# Nucleoside Diphosphate Kinase and a Helical Minibinder: A Study in Molecular Recognition

The target was nucleoside diphosphate kinase from an unclassified Elusimicrobiota bacterium, an enzyme of a family that moves phosphate between nucleotides. The sequence may be one domain of the protein.

Target sequence: MKQRTCILIKPDGIEKKVIGQILTRFEDQGFQLLGIKMVPANQEKLENFYSEHKGKTFYDHFLNFMLSGPIVATVWEGEDIILRSRQIIGATNSKEAEIGSLRNLYGTDNRKNLVHGSDSSISAEREIKIMFHESELCLNRDCALGLNEPSQTKVP

The binder was a helical minibinder of 82 residues.

Starting design: MPSIAEIVAEADDAELANWALNELFARFAKERRGGRDPDASTEEYWDEADEMSTAEIFAFIEEQVSDEEDREALERLKRLLQ

This is the structural model for those sequences.
């Protein structure tokens, strides 16, 4: 089943300068990149992204980490991509992540764990809507200008 | 102050389970080793947890917990983290 997922590169992944390595792992699986952008720290957006966790005891520590620097937001499409992307990412605690997973290779610990990946298609679609406008997504290879509204005339 | 069981109930997936575990560690570490400054930040204990394995953190917490409900909550948290 073809699905979409939202992958965020967290501030620690950007600090470690492994954005390219992370993107390569998803491309090597044959997943289609539909959108990518670097997003500055934005409290309102991240509070919306994580709104179901508001009020939890550890929420402030969690949010403060996600606000500690910019993130890279990405959208990918592929077969069974929710399960397959989470396998590529590895276990949440980076010190215990499977050998060869992203968190094993580049993660630091259980808090600084490199990446976020959607845990379901329902969550993925919600997360994508929060992070991206439809016009920022290239839903097929025919989107020549990078806008999600192909015109009647392509521009070279 | 929320109970161990309440904090664990807040964690409904593996990522949140790690944050709940760090919260519990920081709580017990501050109580055991925090000295007499009640206003001291817990951030050093969060940083310490980052350097520990989940097994080490559970061992530290479990030695300080005798209540059966709290032990059951910790076992649920372990399962989320597997």
């Amino acid at each position: 089943m073809k699905q979409r997922t939202c992958i965020l590169i967290k501030p620690d992944g950007i600090e470690k300068k492994v954005i390219g390595q992370i993107l390569t792992r998803f491309e090597d699986q044959g997943f289609q990149l539909l959108g990518i952008k670097m997003v500055p720290a934005n409290q309102e957006k991240l509070e919306n992204f994580y709104s179901e966790h508001k009020g939890k005891t550890f929420y402030d520590h969690f949010l403060n980490f996600m606000l500690s620097g910019p993130i890279v937001a990405t959208v990918w499409e592929g077969e069974d991509i929710i399960l397959r992307s989470r396998q590529i990412i590895g276990a949440t605690n980076s010190k215990e992540a499977e050998i060869g997973s992203l968190r094993n290779l580049y993660g630091t610990d259980n808090r600084k764990n490199l990446v976020h990946g959607s845990d379901s298609s329902i969550s993925a679609e919600r997360e994508i809507k929060i992070m991206f406008h439809e016009s920022e997504l290239c839903l097929n290879r025919d989107c020549a200008l990078g806008l999600n509204e192909p015109s009647q005339t392509k521009v070279p | 102050m929320p109970s161990i069981a309440e904090i664990v109930a807040e964690a409904d997936d593996a990522e949140l389970a790690n944050w709940a575990l760090n919260e519990l560690f920081a709580r017990f570490a501050k109580e055991r080793r925090g000295g007499r400054d009640p206003d001291a930040s817990t951030e050093e204990y969060w940083d310490e947890a980052d350097e520990m394995s989940t097994a080490e953190i559970f061992a530290f917490i479990e030695e300080q917990v005798s209540d059966e409900e709290d032990r059951e909550a910790l076992e649920r948290l372990k399962r989320l983290l597997q």

In the modelled complex, the binder lay across a target helix bearing Phe58, His61, Phe62 and Phe65, and reached the loops on either side. Binder Trp19 sat at the center, against all four of those residues and target Arg111. Near it, binder Leu16 met target His53 and Phe58. At one edge, binder Glu10 hydrogen-bonded to target Thr57, while Asp12 and Glu15 paired with target Lys56 and Lys10. At the other, binder Glu43, Asp47 and Asp50 surrounded target Arg111.

The complexes and the changes in binding alike were computed, by a model that scores predicted interfaces; nothing was measured. Each mutant below was compared with the reference, the best design up to that point.

1. The first mutant carried N22H and T54D. In the reference, binder Asn22 hydrogen-bonded to target Asn110, and Thr54 to target Glu96 through both backbone and side chain. The pair was computed to be neutral, and the reference stood. His22 kept the bond to Asn110 and added contact with target Arg111, but Asp54 placed a negative charge near that of Glu96, which may have offset any gain.

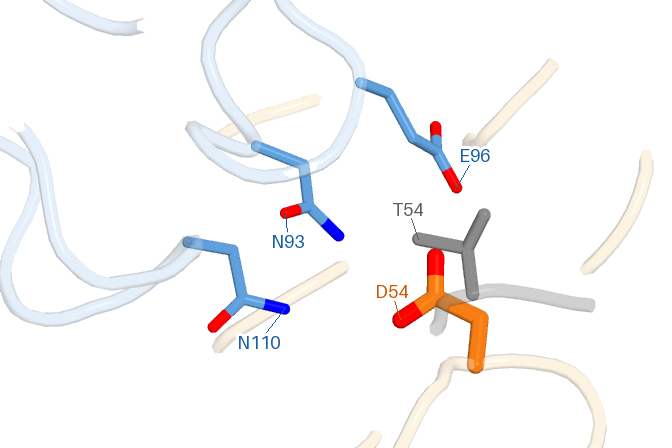
T54D near target Asn93, Glu96 and Asn110, with the old side chain in gray, the new one in orange and the target's residues in blue. The close-ups each come from a single predicted structure, whose polar contacts are dashed; the discussion ignores those that don't recur across predictions.

2. The next mutant combined E10Q and L16V. Binder Glu10 touched target Lys56, Thr57 and Phe58 and hydrogen-bonded to Thr57; Leu16 lay against target His53 and Phe58. By the score the mutant was neither superior nor inferior, so neither mutation was kept. Gln10 held its hydrogen bonds and Val16 its two neighbors. Glutamine is polar like glutamate, which probably explains how it could stand in without the charge.

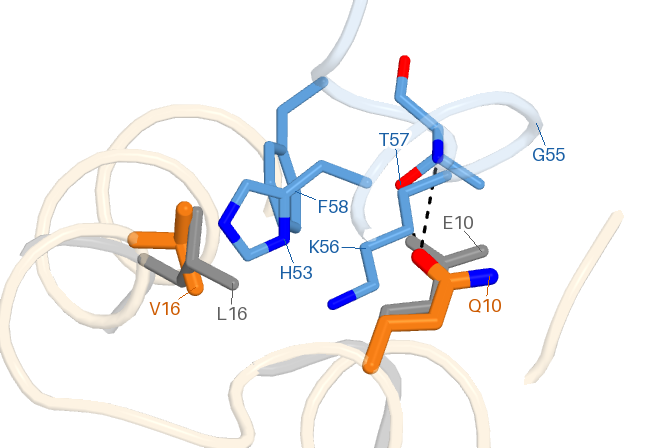
E10Q and L16V beside target His53, Gly55, Lys56, Thr57 and Phe58.

3. D47E was tested alone. Binder Asp47 formed a salt bridge with target Arg111. The mutant scored level with the reference, which was retained. Glu47 only grazed Arg111, yet nothing was lost overall, perhaps because binder Glu43 and Asp50 also offered negative charge to that arginine.

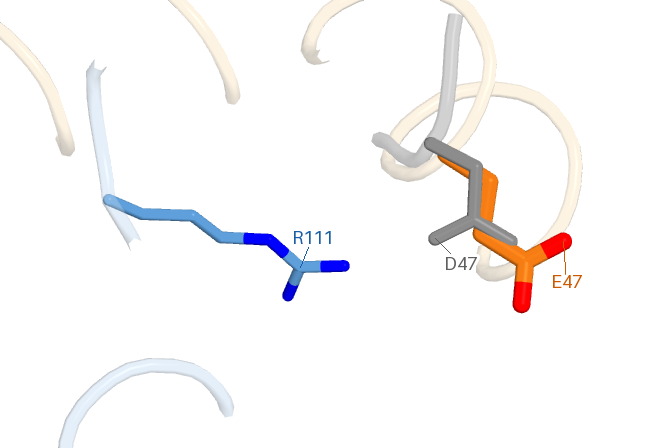
D47E beside target Arg111.

4. E10D was paired with N22Y. Glu10 bonded to target Thr57 and covered Lys56 and Phe58, while Asn22 bonded to target Asn110. No meaningful change was computed, and the reference stayed. Asp10 kept its bond to the Thr57 backbone but lost the one to that residue's side chain, as might be expected of a shorter acid. Tyr22 kept Asn110 and gained contact with target Arg111.

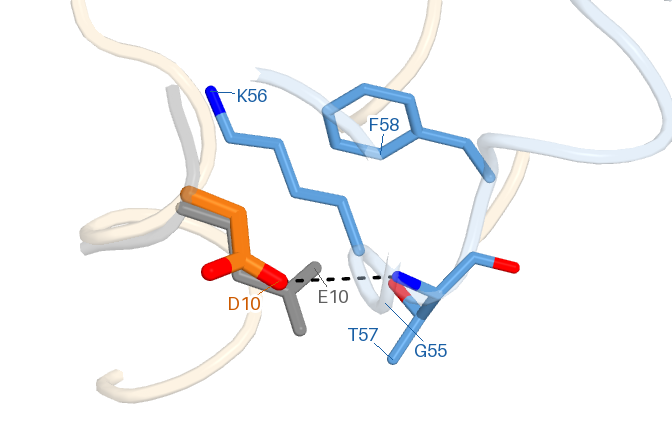
E10D beside target Gly55, Lys56, Thr57 and Phe58.

5. E23Y replaced a charged residue that rested against target Thr57. Alone, it was computed to be neutral and was not carried forward. Tyr23 still rested against Thr57, and binder Asn18 gained a hydrogen bond to target Asn110. The larger aromatic ring seems to have found little new surface here.

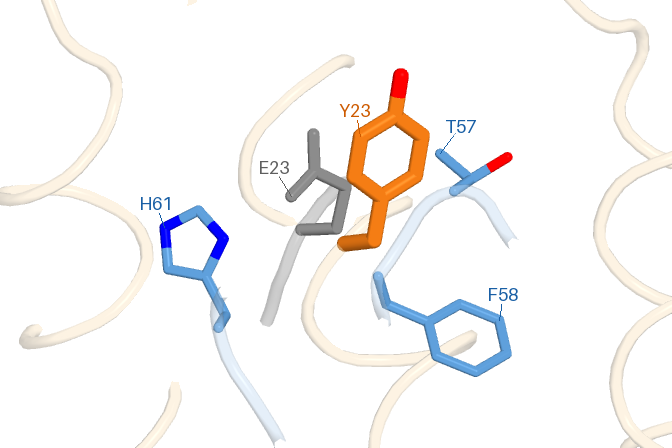
E23Y near target Thr57, Phe58 and His61.

6. E10D returned, now with E51K. Glu10 had the Thr57 contacts already described; binder Glu51 came only lightly near target Lys95. The score again separated the mutant from the reference by nothing of note, and the reference was unchanged. Asp10 once more kept its bond to the Thr57 backbone. Lys51 touched Lys95 as faintly as Glu51 had, so the reversed charge probably had little to act on.

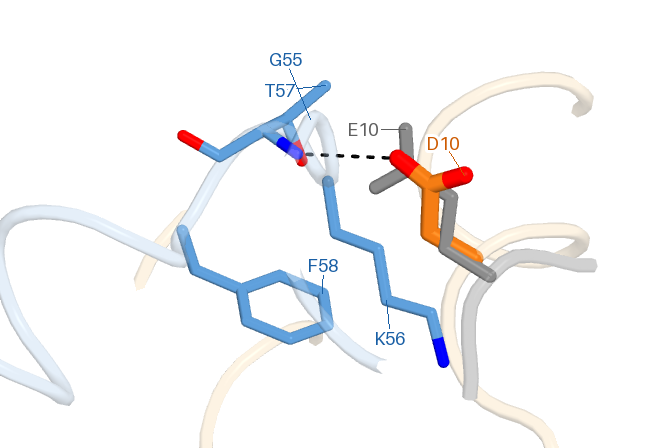
E10D, from the mutant with E51K, beside target Gly55, Lys56, Thr57 and Phe58.

7. E10I and T54R were made together, at the positions that bonded to target Thr57 and Glu96. This mutant was inferior by the score, and both mutations were dropped. The model gave no placement reliable enough to read contacts from. An isoleucine side chain cannot hydrogen-bond, which may have cost the Thr57 edge, but the share owed to Arg54 is unknown.

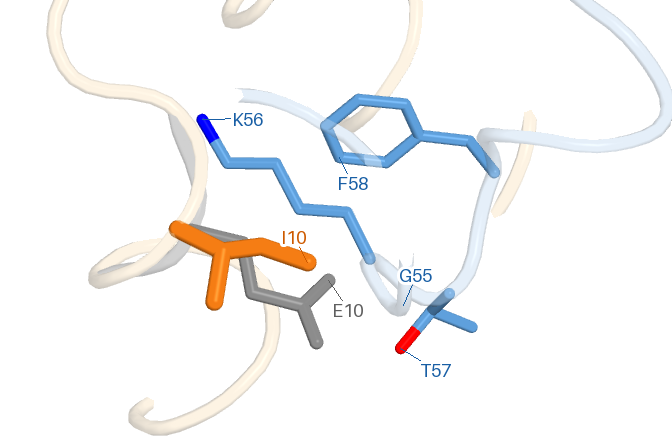
E10I laid onto the earlier design's pose, beside target Gly55, Lys56, Thr57 and Phe58.

8. T42V, D47E and T54I were combined. Binder Thr42 lightly touched target His61, Asp47 paired with target Arg111, and Thr54 bonded to target Glu96. The triple mutant scored about even with the reference, which remained in place. Val42 changed little, Glu47 lost its hold on Arg111, and Ile54 exchanged the Glu96 bonds for contact with target Asn93. Binder Asn18 also bonded to Asn93. These gains and losses may have balanced.

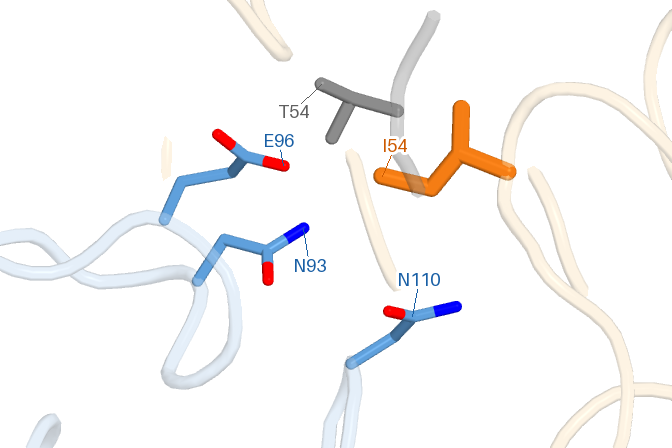
T54I near target Asn93, Glu96 and Asn110.

9. L16V was now examined alone, at the position facing target His53 and Phe58. It was computed to be neutral, and Leu16 stayed. Val16 also reached target Phe62, but binder Asp12 and Asp13 came close to target Glu52, where like charges repel; that may have cancelled the added contact.

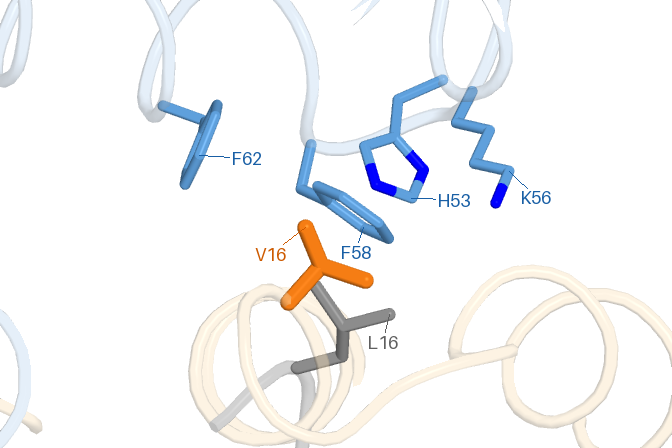
L16V beside target His53, Lys56, Phe58 and Phe62.

10. L16M was joined by Q82R. Leu16 had the same two target neighbors, and Gln82, at the chain's end, had no lasting contact with the target. The pair was computed to be favorable, and both mutations entered the reference. Met16 touched His53, Phe58 and Phe62, and Arg82 still touched nothing. Methionine's long, nonpolar side chain plausibly suits this aromatic surface, though the pair was never separated.

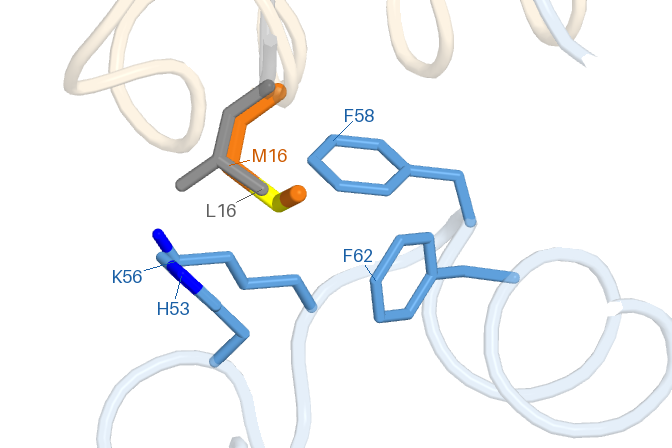
L16M beside target His53, Lys56, Phe58 and Phe62.

11. E10W and E23V both altered the edge around target Thr57, where Glu10 hydrogen-bonded and Glu23 made contact. The mutant scored far below the reference and was discarded. No trustworthy pose was obtained, so its contacts cannot be described. A bulky aromatic at position 10 may not fit where a smaller polar group had bonded, but Val23 cannot be excluded as a cause.

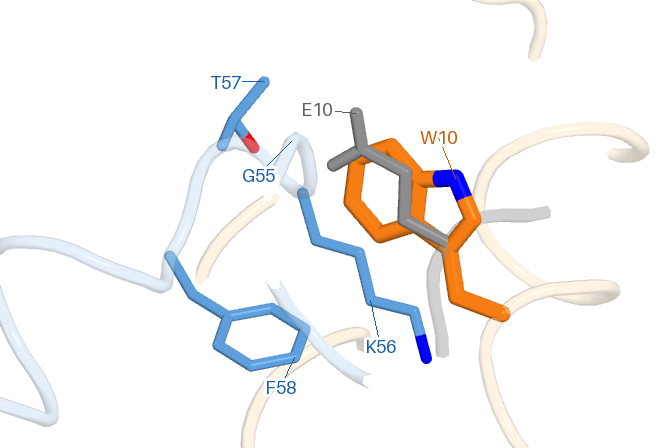
E10W beside target Gly55, Lys56, Thr57 and Phe58.

12. N18I, E23Y and F28V were made together. Binder Asn18 lay against target Asn110, Glu23 against target Thr57, and Phe28 away from the target. The mutant scored above the reference and replaced it, with all three mutations. Ile18 and Tyr23 kept those neighbors, while binder Glu15 reached target Phe62 and Asn22 reached target Arg111. Less polar side chains may suit this face, but the credit cannot be divided; E23Y alone had been neutral in the starting design.

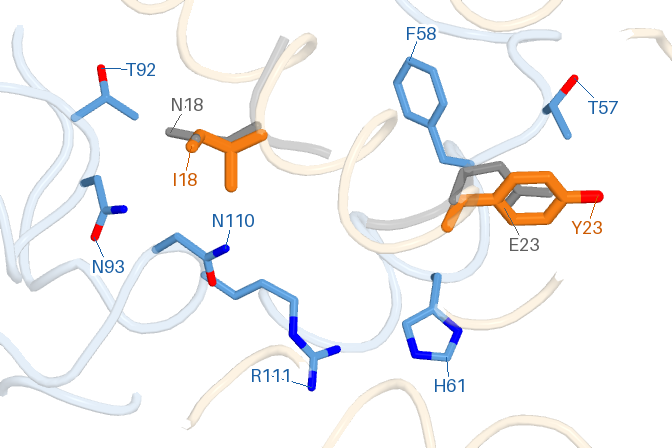
N18I and E23Y near target Thr57, Phe58, His61, Thr92, Asn93, Asn110 and Arg111.

13. A11I enlarged a small loop residue that only skimmed target Phe58. It was computed to be unfavorable, and Ala11 was kept. Ile11 did press against Phe58, but neighboring Glu10 lost its side-chain hydrogen bonds to target Thr57. The added bulk probably disturbed that edge.

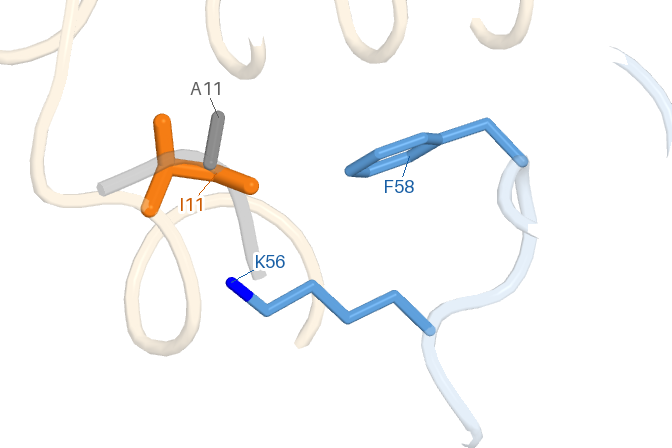
A11I beside target Lys56 and Phe58.

14. W46F trimmed an aromatic residue lying against target His61 and Arg111. The mutant was rated on a par with the reference, and Trp46 remained. Phe46 held both neighbors, while binder Glu43 lost a hydrogen bond to His61 and Tyr23 gained contact with Phe58 and His61. An aromatic ring of either size apparently serves here.

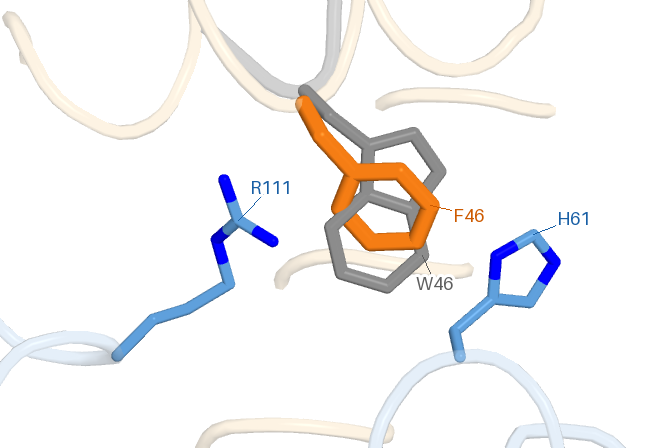
W46F beside target His61 and Arg111.

15. T54I was tried by itself. Binder Thr54 hydrogen-bonded to target Glu96. The mutant was superior by the score, and Ile54 joined the reference. It gave up that bond and lay against target Asn93 instead. The larger nonpolar side chain may have repaid the lost bond through closer contact.

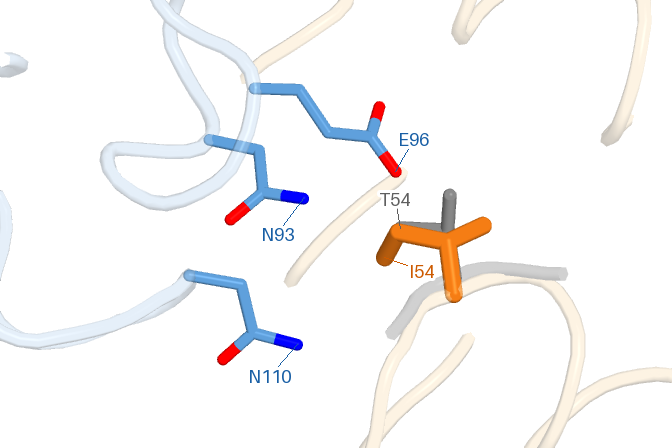
T54I near target Asn93, Glu96 and Asn110.

16. L24I and Q64R altered two residues with no lasting contact with the target. Together they were computed to be favorable, and both were carried forward. Neither new side chain met the target. Elsewhere, Ile18 gained target Asn93 and Arg111 and Tyr23 gained Phe58, while Asn22 lost Arg111 and Ile54 lost Asn93. These mixed shifts do not explain the gain.

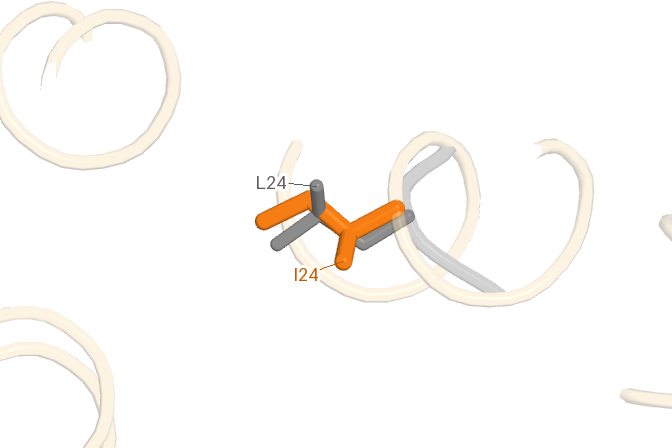
L24I, which lies too far from the target for any of its residues to be drawn.

17. P38N was paired with T42V. Pro38 made no steady contact, and Thr42 only brushed target His61. The mutant scored below the reference, and neither mutation was kept. Val42 still brushed His61, and other binder residues even gained contacts, so the interface offers no explanation.

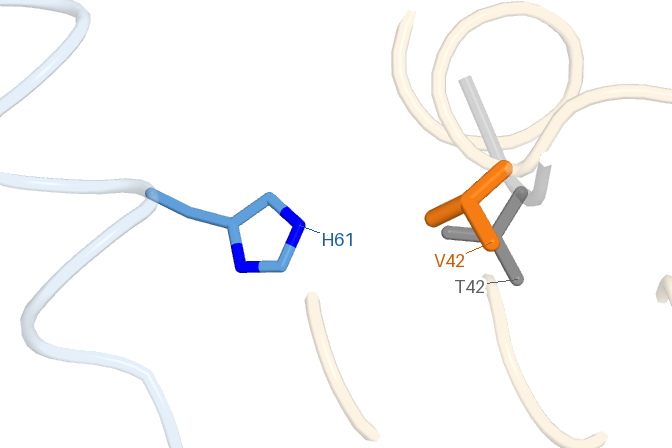
T42V beside target His61.

18. S53T and R71L both lay away from the target. Their mutant was computed to be neutral, and the reference was unchanged. Neither new residue reached the target, which is consistent with the flat result.

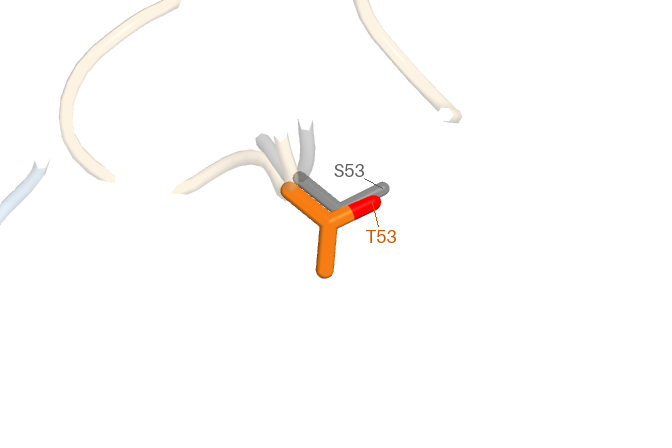
S53T, with no target residue near enough to be drawn.

The best design overall was the reference established by mutant 16, with L16M, N18I, E23Y, L24I, F28V, T54I, Q64R and Q82R. It was computed to be far superior to the starting design.

Final design: MPSIAEIVAEADDAEMAIWALNYIFARVAKERRGGRDPDASTEEYWDEADEMSIAEIFAFIEERVSDEEDREALERLKRLLR

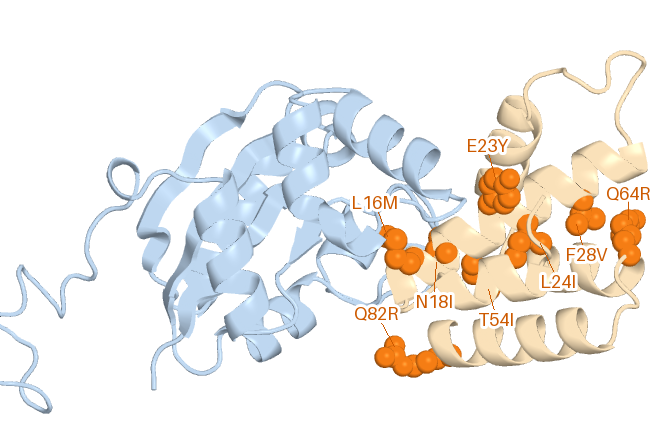
The whole final complex, with the target in pale blue, the binder in pale orange and the side chains that differ from the start as orange spheres.

**What this target wants from a binder**

The predictions favor a nonpolar and aromatic center framed by acidic and polar residues. Trp19 spans target Phe58, His61, Phe62, Phe65 and Arg111 in the modelled interface, though no substitute was tested. Position 46 accepts tryptophan or phenylalanine. At position 16, leucine and valine scored alike, and methionine came with a gain shared with Q82R. Isoleucine at 54 has the clearest support, having gained alone in the later reference, though it was neutral in an earlier combination. Ile18 and Tyr23 arrived in a favorable group, so their separate worth is unsettled.

Position 10 calls for a compact polar side chain facing target Thr57: glutamine and aspartate were tolerated, while isoleucine and tryptophan appeared only in losing pairs. Acidic residues at 12, 15 and 50 suit target Lys56, Lys10 and Arg111, judging by contacts alone; at 47, aspartate and glutamate were interchangeable. The predictions advise against bulk at position 11, and suggest caution with large or nonpolar residues at 10 and with arginine at 54.